Student: How does a binder grip a site where greasy helical surfaces lie right beside charged side chains? The target is a DUF559 domain-containing protein from Candidatus Andersenbacteria.

Target: MPYVYTRKDIQEIRSTLRKRMTVPELVFWTAVRDRKLKGYKFRRQYSVGRYVVDFYCSQARLGIEIDGESHFVDDQKEYDNVRGEYISALGIKVLRYTNEEIMKNLNGVLQDIGTHLP

Starting minibinder: MSPEEAERFRKFAFSFYKRRKKLNAEEIEEAIKRLEEAMKMMREKGAATADYITALVLYLWALDRLEKLRQ

Folding the sequences together gives this model.
């Protein structure tokens, strides 16, 4: 009953799957787009200086990243540290979730994010 | 939907997600049927919106995948 998705909604989801958004990213996006999470607006692929955050809520200065890549080497760890320090220095908090967390426990992920949305 | 039913769905959904690109057309067809049954149960018994979204996205992905496998 509360799970009504129109033909337009379905067509958009299918189109987004074909535009290289990963399944976990689309699951998350479908849950938060159009102010569905506590009325907050999330934007996709938000630029923060030279870096890009997967999702961003400006009202809460909150970034969300979904790990689509599991191959972290030492060089990438240093890159992530520098990037994290840069983004944090701008007053933006970033929450990271794995693909597994999204696909196994979307509700828990959304509740955790909600605790960061005043 | 009971907490046990929800947990079984989540385990199925993650297993399907992990294996999705390695499944043949027959296995994708079976997953589609299970996803349809799960979504029907969610509508009839109620479920967390997050679980329904997960099912819907996987279902639509599976439909697209099956179409490609049969071309």
């Amino acid at each position: 009953m509360p799970y009504v998705y129109t033909r337009k909604d379905i067509q958009e989801i299918r189109s987004t799957l074909r535009k290289r958004m990963t399944v976990p990213e689309l699951v998350f996006w479908t849950a938060v787009r159009d102010r569905k999470l506590k009325g907050y607006k999330f934007r996709r692929q938000y630029s923060v200086g030279r870096y890009v955050v997967d999702f961003y809520c400006s009202q809460a200065r909150l970034g969300i990243e979904i790990d689509g890549e599991s191959h972290f080497v030492d060089d990438q760890k240093e890159y992530d540290n520098v990037r994290g320090e840069y983004i944090s220095a701008l007053g933006i908090k970033v929450l990271r979730y794995t693909n597994e967390e999204i696909m196994k426990n979307l509700n828990g992920v959304l509740q955790d994010i909600g605790t960061h949305l005043p | 939907m009971s907490p046990e039913e929800a947990e079984r769905f989540r385990k199925f959904a993650f297993s399907f997600y992990k294996r999705r690109k390695k499944l043949n057309a027959e296995e994708i067809e079976e997953a589609i049927k299970r996803l349809e049954e799960a979504m029907k149960m969610m509508r009839e018994k109620g479920a967390a919106t997050a679980d329904y979204i997960t099912a819907l996205v996987l279902y639509l992905w599976a439909l697209d995948r099956l179409e490609k496998l049969r071309q």

Tutor: The binder lays its third helix along the hydrophobic surface, with its Asp64 pairing with target Arg14 and Arg18, while its first helix covers target Met103. All structures and outcomes here are computed predictions about the interface, not measurements. Each round makes substitutions in the working design, the best binder so far.

Student: What about Phe14→Trp, Tyr17→Val and Val57→Asn? Phe14 touches target Glu100, Met103 and Lys104; Tyr17 meets target Val23, Pro24 and Met103; Val57 covers target Leu26 and Val27.

Tutor: Predicted binding is far weaker, with no reliable placement of the binder. Losing a ring or burying a polar amide could be responsible, but the substitutions cannot be separated.

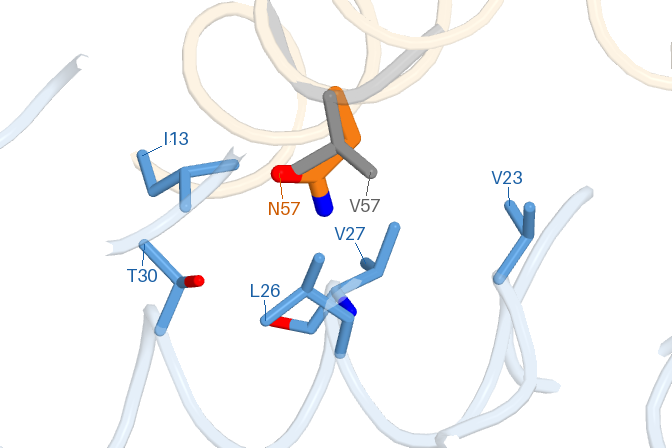
Val57→Asn overlaid on the earlier pose near target Leu26 and Val27, with the old side chain gray, the new one orange and target residues blue. Only one of the repeated predictions is pictured each time, with dashes for its possible hydrogen bonds; a bond that most other predictions lack is treated as absent in the text.

Student: And Arg10→Leu, where the arginine only grazes target Lys104?

Tutor: It comes out far behind in the prediction, and the docking becomes uncertain. So slight a contact does not explain the loss.

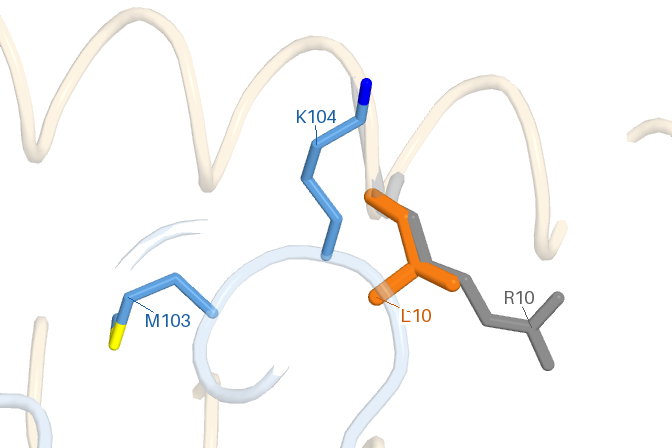
Arg10→Leu overlaid on the earlier pose beside target Met103 and Lys104.

Student: Binder Ile53 rests against target Val27, Thr30 and Ala31. What does Ile53→Val do?

Tutor: Predicted binding is about unchanged, so isoleucine stays. Valine gives up target Ala31 but holds the other two, which apparently suffices.

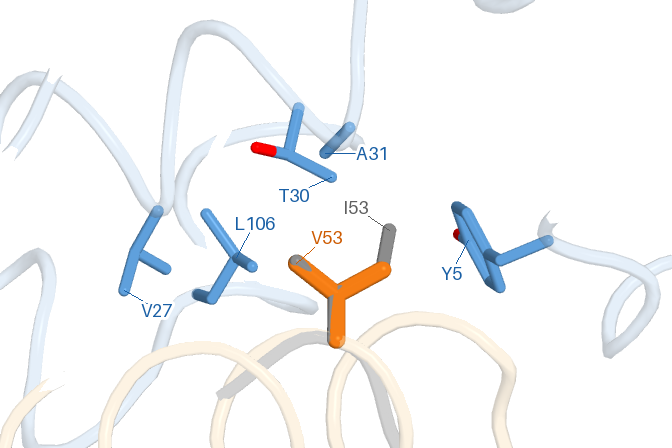
Ile53→Val among target Val27, Thr30 and Ala31.

Student: What about Ala50→Glu, against target Leu106 and Asn107, with Val57→Ala, over target Leu26 and Val27?

Tutor: The pair is expected to hurt badly, and no dependable complex emerges. A charge beside leucine or a hollow left by valine might each be costly.

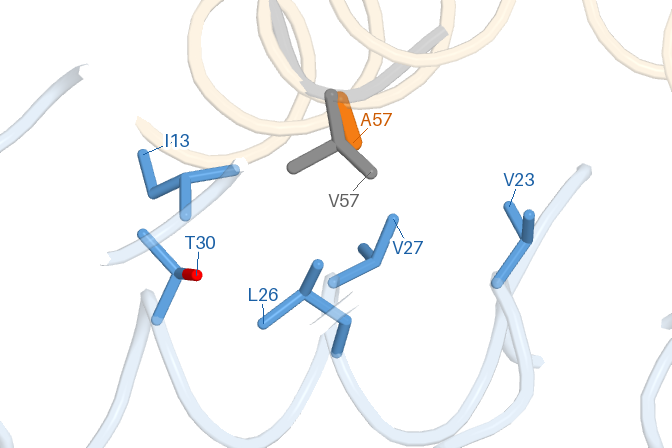
Val57→Ala overlaid on the earlier pose near target Leu26 and Val27.

Student: And Lys11→Glu with Thr54→Val? Lys11 has no stable partner, and Thr54 brushes target Val27, Met103 and Leu106.

Tutor: The modelled interface improves, and both are carried forward. Binder Val54 and Ile53 now press against target Leu106. Exchanging a hydroxyl for a methyl plausibly suits this nonpolar patch, though Glu11 may contribute.

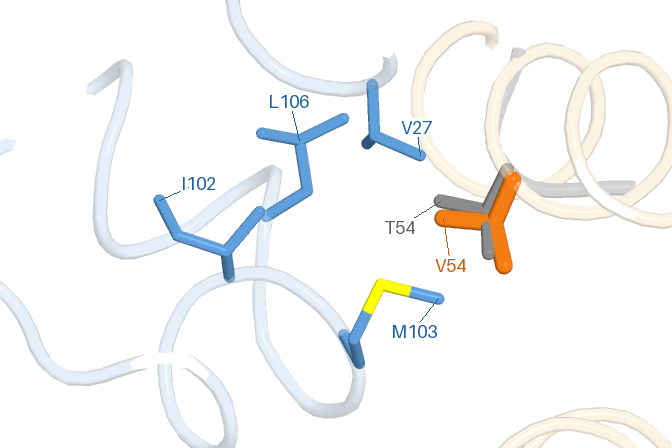
Thr54→Val beside target Val27, Met103 and Leu106.

Student: What of Lys21→Tyr, Ala48→Pro and Glu67→Lys? Lys21 makes no lasting contact, Ala48 in the loop skims target Tyr3, and Glu67 skims target Arg14.

Tutor: Predicted binding is stronger, so all three join the working design. The contacts do not explain why: Tyr21 and Pro48 hold nothing steadily, and Lys67 brings a like charge near target Arg14.

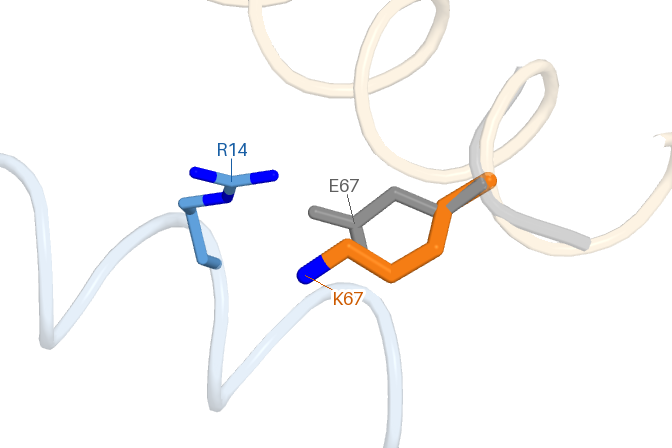
Glu67→Lys beside target Arg14.

Student: Suppose we combine Phe14→Trp, Ala50→Glu and Val54→Met? Phe14 covers the target's Met103 patch, and the other two touch target Leu106.

Tutor: That is expected to reduce affinity. Trp14 adds target Asn99 and Glu50 adds target Leu110, but Met54 shifts to target Val27 and Met103, and both it and binder Ile53 lose target Leu106. That loss may outweigh the gains.

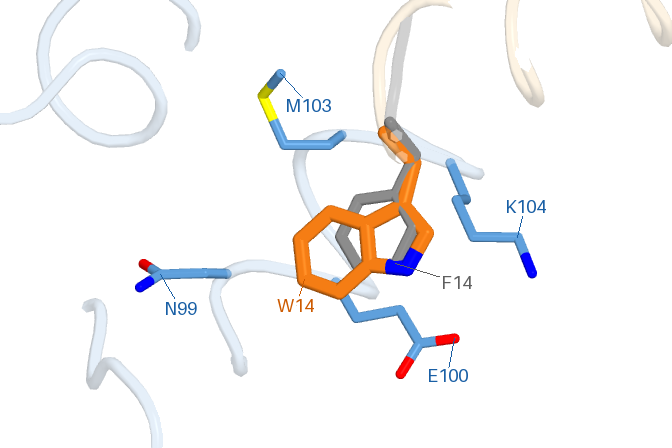
Phe14→Trp near target Asn99, Glu100, Met103 and Lys104.

Student: And Tyr17→Phe, where the ring lies on target Val23, Pro24 and Met103?

Tutor: The modelled interface deteriorates. Phenylalanine keeps those partners and adds target Asn99, while binder Leu60 loses target Arg14. The hydroxyl seems useful, although the contacts reveal no hydrogen bond for it.

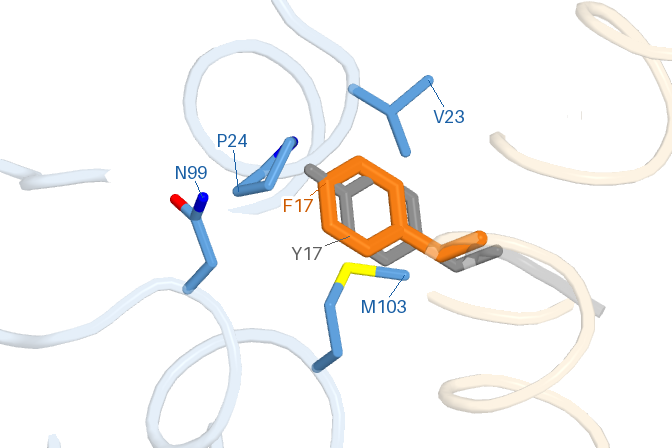
Tyr17→Phe against target Val23, Pro24 and Met103.

Student: What about Phe14→Ser, Lys22→Glu and Thr49→Gln? Phe14 sits on the target's Met103 patch, Lys22 lacks a regular partner, and Thr49 grazes target Tyr3.

Tutor: Predicted binding is much weaker, without a trustworthy binding mode. Removing the ring is the likeliest cause, though it is not isolated.

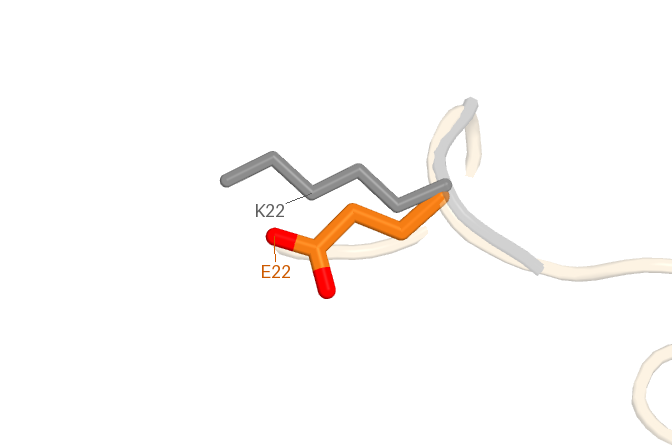
Lys22→Glu overlaid on the earlier pose, with no target residue close enough to draw.

Student: And Phe14→Glu on that same patch, with Leu63→Phe, where leucine just reaches target Arg14?

Tutor: This falls far behind in the prediction. Glu14 forms a salt bridge with target Lys104, but sits near the negative target Glu100 and loses target Met103. Phe63 finds no steady partner. A salt bridge probably cannot replace the ring's packing.

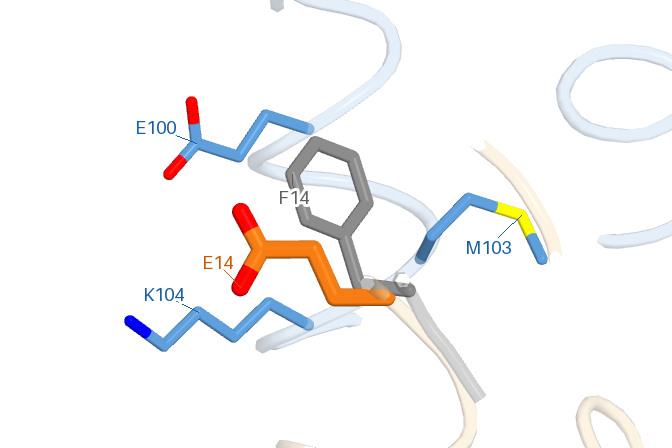
Phe14→Glu near target Glu100, Met103 and Lys104.

Student: What about Phe14→Trp alone, facing target Glu100, Met103 and Lys104?

Tutor: It is expected to enhance affinity and enters the working design. The larger ring keeps those contacts and reaches target Asn99, probably burying more surface. This suggests that its companions caused the earlier losses.

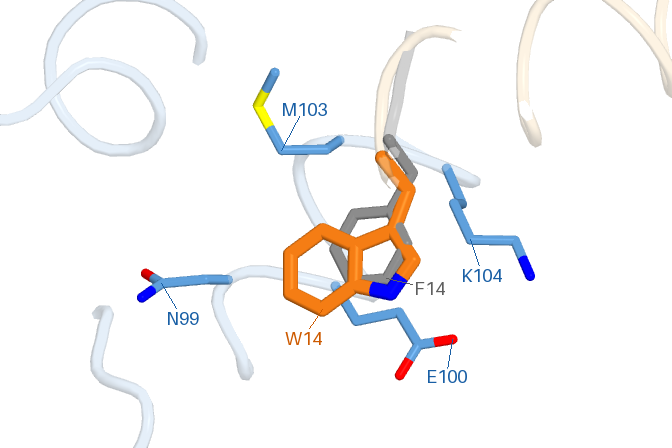
Phe14→Trp against target Asn99, Glu100, Met103 and Lys104.

Student: How does Tyr17→Asn fare, over target Val23, Pro24 and Met103?

Tutor: It is expected to hurt. Asparagine loses target Val23, although binder Arg20 and Leu58 pick it up. Taken with the phenylalanine result, this suggests the site prefers the whole tyrosine, ring and hydroxyl.

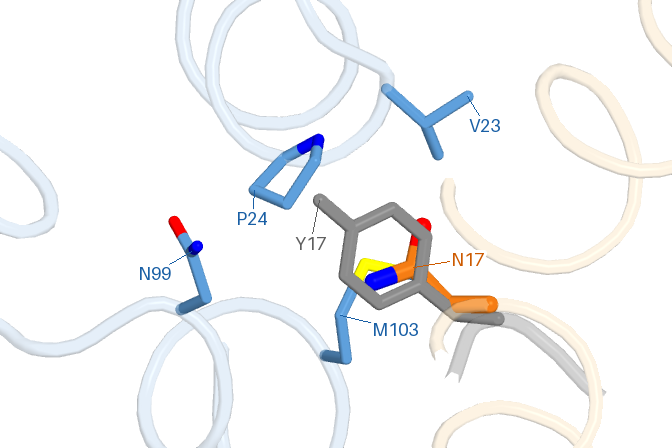
Tyr17→Asn near target Val23, Pro24 and Met103.

Student: And Ile53→Ser with Leu60→Val? Ile53 touches target Val27, Thr30, Ala31 and Leu106; Leu60 touches target Ile10, Ile13 and Arg14.

Tutor: Predicted binding weakens. Val60 keeps its partners, but Ser53 loses target Val27 and Leu106. Binder Val57 gains target Thr30, while binder Arg43 and Leu56 release target Tyr3 and Ile10, respectively. Thinner hydrophobic packing is a plausible cause.

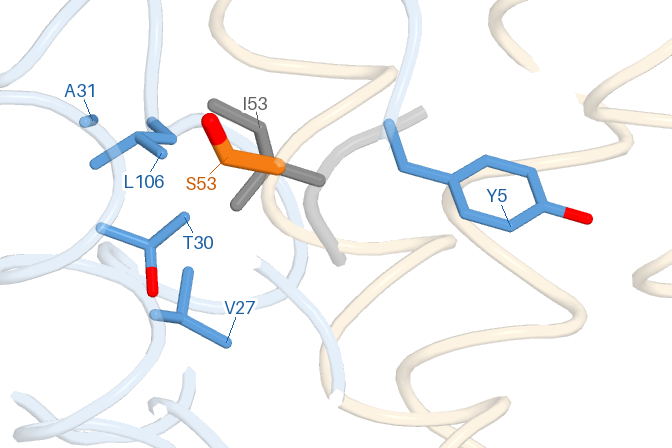
Ile53→Ser among target Val27, Thr30, Ala31 and Leu106.

Student: What about Leu60→Gln, at that same spot, with Lys67→His, where lysine sits near target Arg14?

Tutor: They come out about level in the prediction, and neither is kept. Gln60 retains target Ile13 and hydrogen-bonds to target Arg14, while His67 has no stable contact. Binder positions 56 and 60 lose target Ile10, and binder Thr49 and Ile53 gain target Tyr5. Better polar pairing may offset the lost packing.

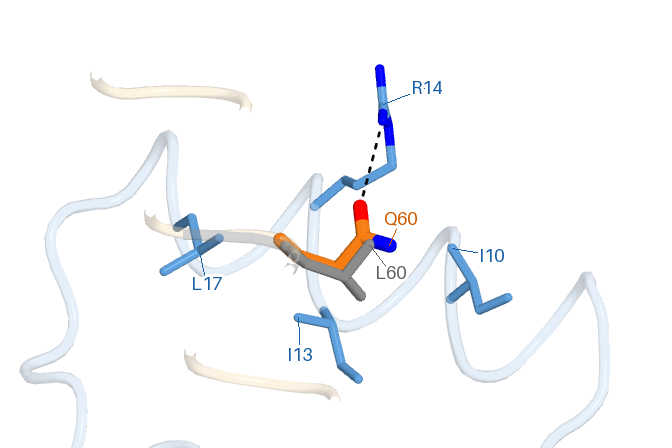
Leu60→Gln beside target Ile10, Ile13 and Arg14.

Student: And Arg43→Asp with Trp61→Lys? Arg43 leans on target Tyr3, and Trp61 on target Leu17 and Val23.

Tutor: The modelled interface deteriorates. Asp43 keeps its partner, but Lys61 holds only target Val23. A narrow, charged chain probably covers this greasy patch less well than an indole.

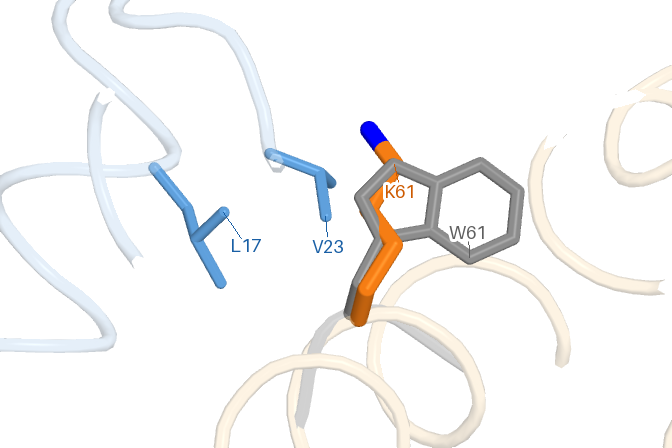
Trp61→Lys near target Leu17 and Val23.

Student: What does Leu63→Tyr do, given that leucine only brushes target Arg14?

Tutor: Expected affinity hardly moves, and leucine stays. Tyrosine makes the same glancing contact, suggesting a peripheral position.

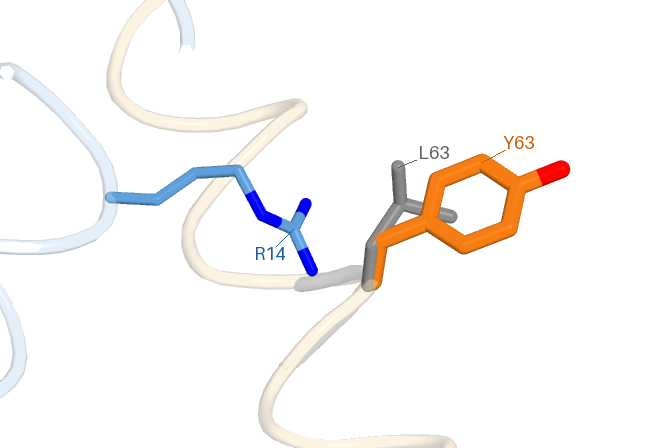
Leu63→Tyr beside target Arg14.

Student: And Gly46→Asn, Val54→Leu and Trp61→Val? Gly46 skims target Tyr3, Val54 meets target Leu106, and Trp61 covers target Leu17 and Val23.

Tutor: Predicted binding is far weaker. Asn46 and Val61 keep those partners, but Leu54 moves to target Met103. Binder Ile53 loses target Val27 and Leu106, and binder Leu60 loses target Arg14. As with methionine, a longer residue at 54 may disturb its neighbours, though shrinking Trp61 or replacing the loop glycine could also matter.

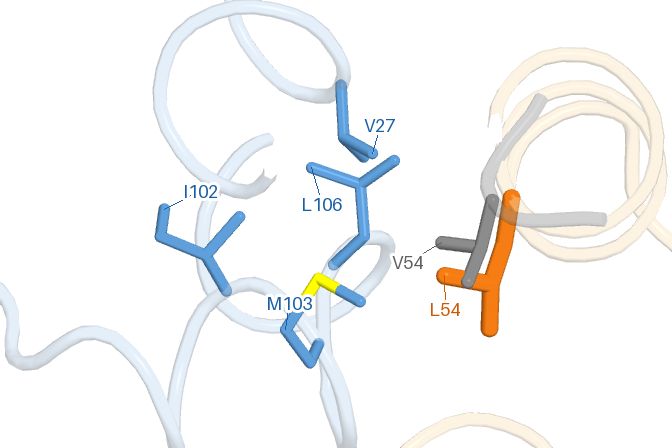
Val54→Leu among target Val27, Met103 and Leu106.

Student: Which design comes out best overall?

Tutor: The one carrying Lys11→Glu, Phe14→Trp, Lys21→Tyr, Ala48→Pro, Thr54→Val and Glu67→Lys. Its predicted binding is far stronger than at the start, and in its confidently modelled interface binder Glu11 forms a salt bridge with target Lys104.

Final design: MSPEEAERFREFAWSFYKRRYKLNAEEIEEAIKRLEEAMKMMREKGAPTADYIVALVLYLWALDRLKKLRQ

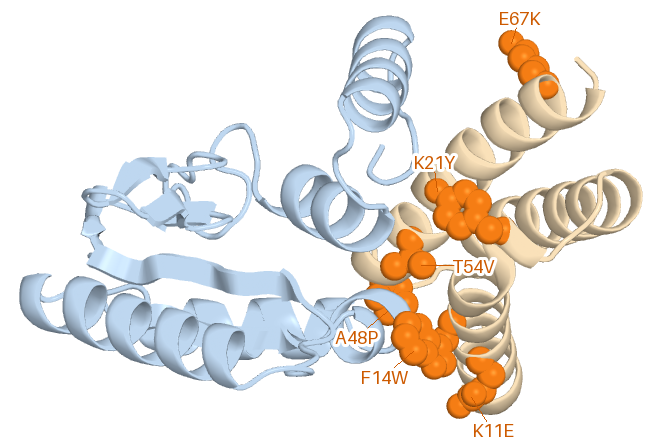
The final complex, with the target pale blue, the binder pale orange and side chains that differ from the start as orange spheres.

Student: So what does this target want from a binder?

Tutor: The predictions favor a closely fitted hydrophobic face on the third helix: Ile53 and Val54 against target Leu106, Val57 on target Leu26 and Val27, and Trp61 over target Leu17 and Val23. On the first helix, they favor tryptophan at 14 and tyrosine at 17 around target Met103, with Arg10 retained. Binder Glu11 and Asp64 pair with target Lys104 and Arg14. There is some latitude for valine at 53, tyrosine at 63, and glutamine at 60 alongside histidine at 67.

They disfavor replacing Tyr17 and, on evidence from combined substitutions only, small or acidic residues at 14, glutamate at 50, serine at 53, longer chains at 54, and giving up Val57 or Trp61.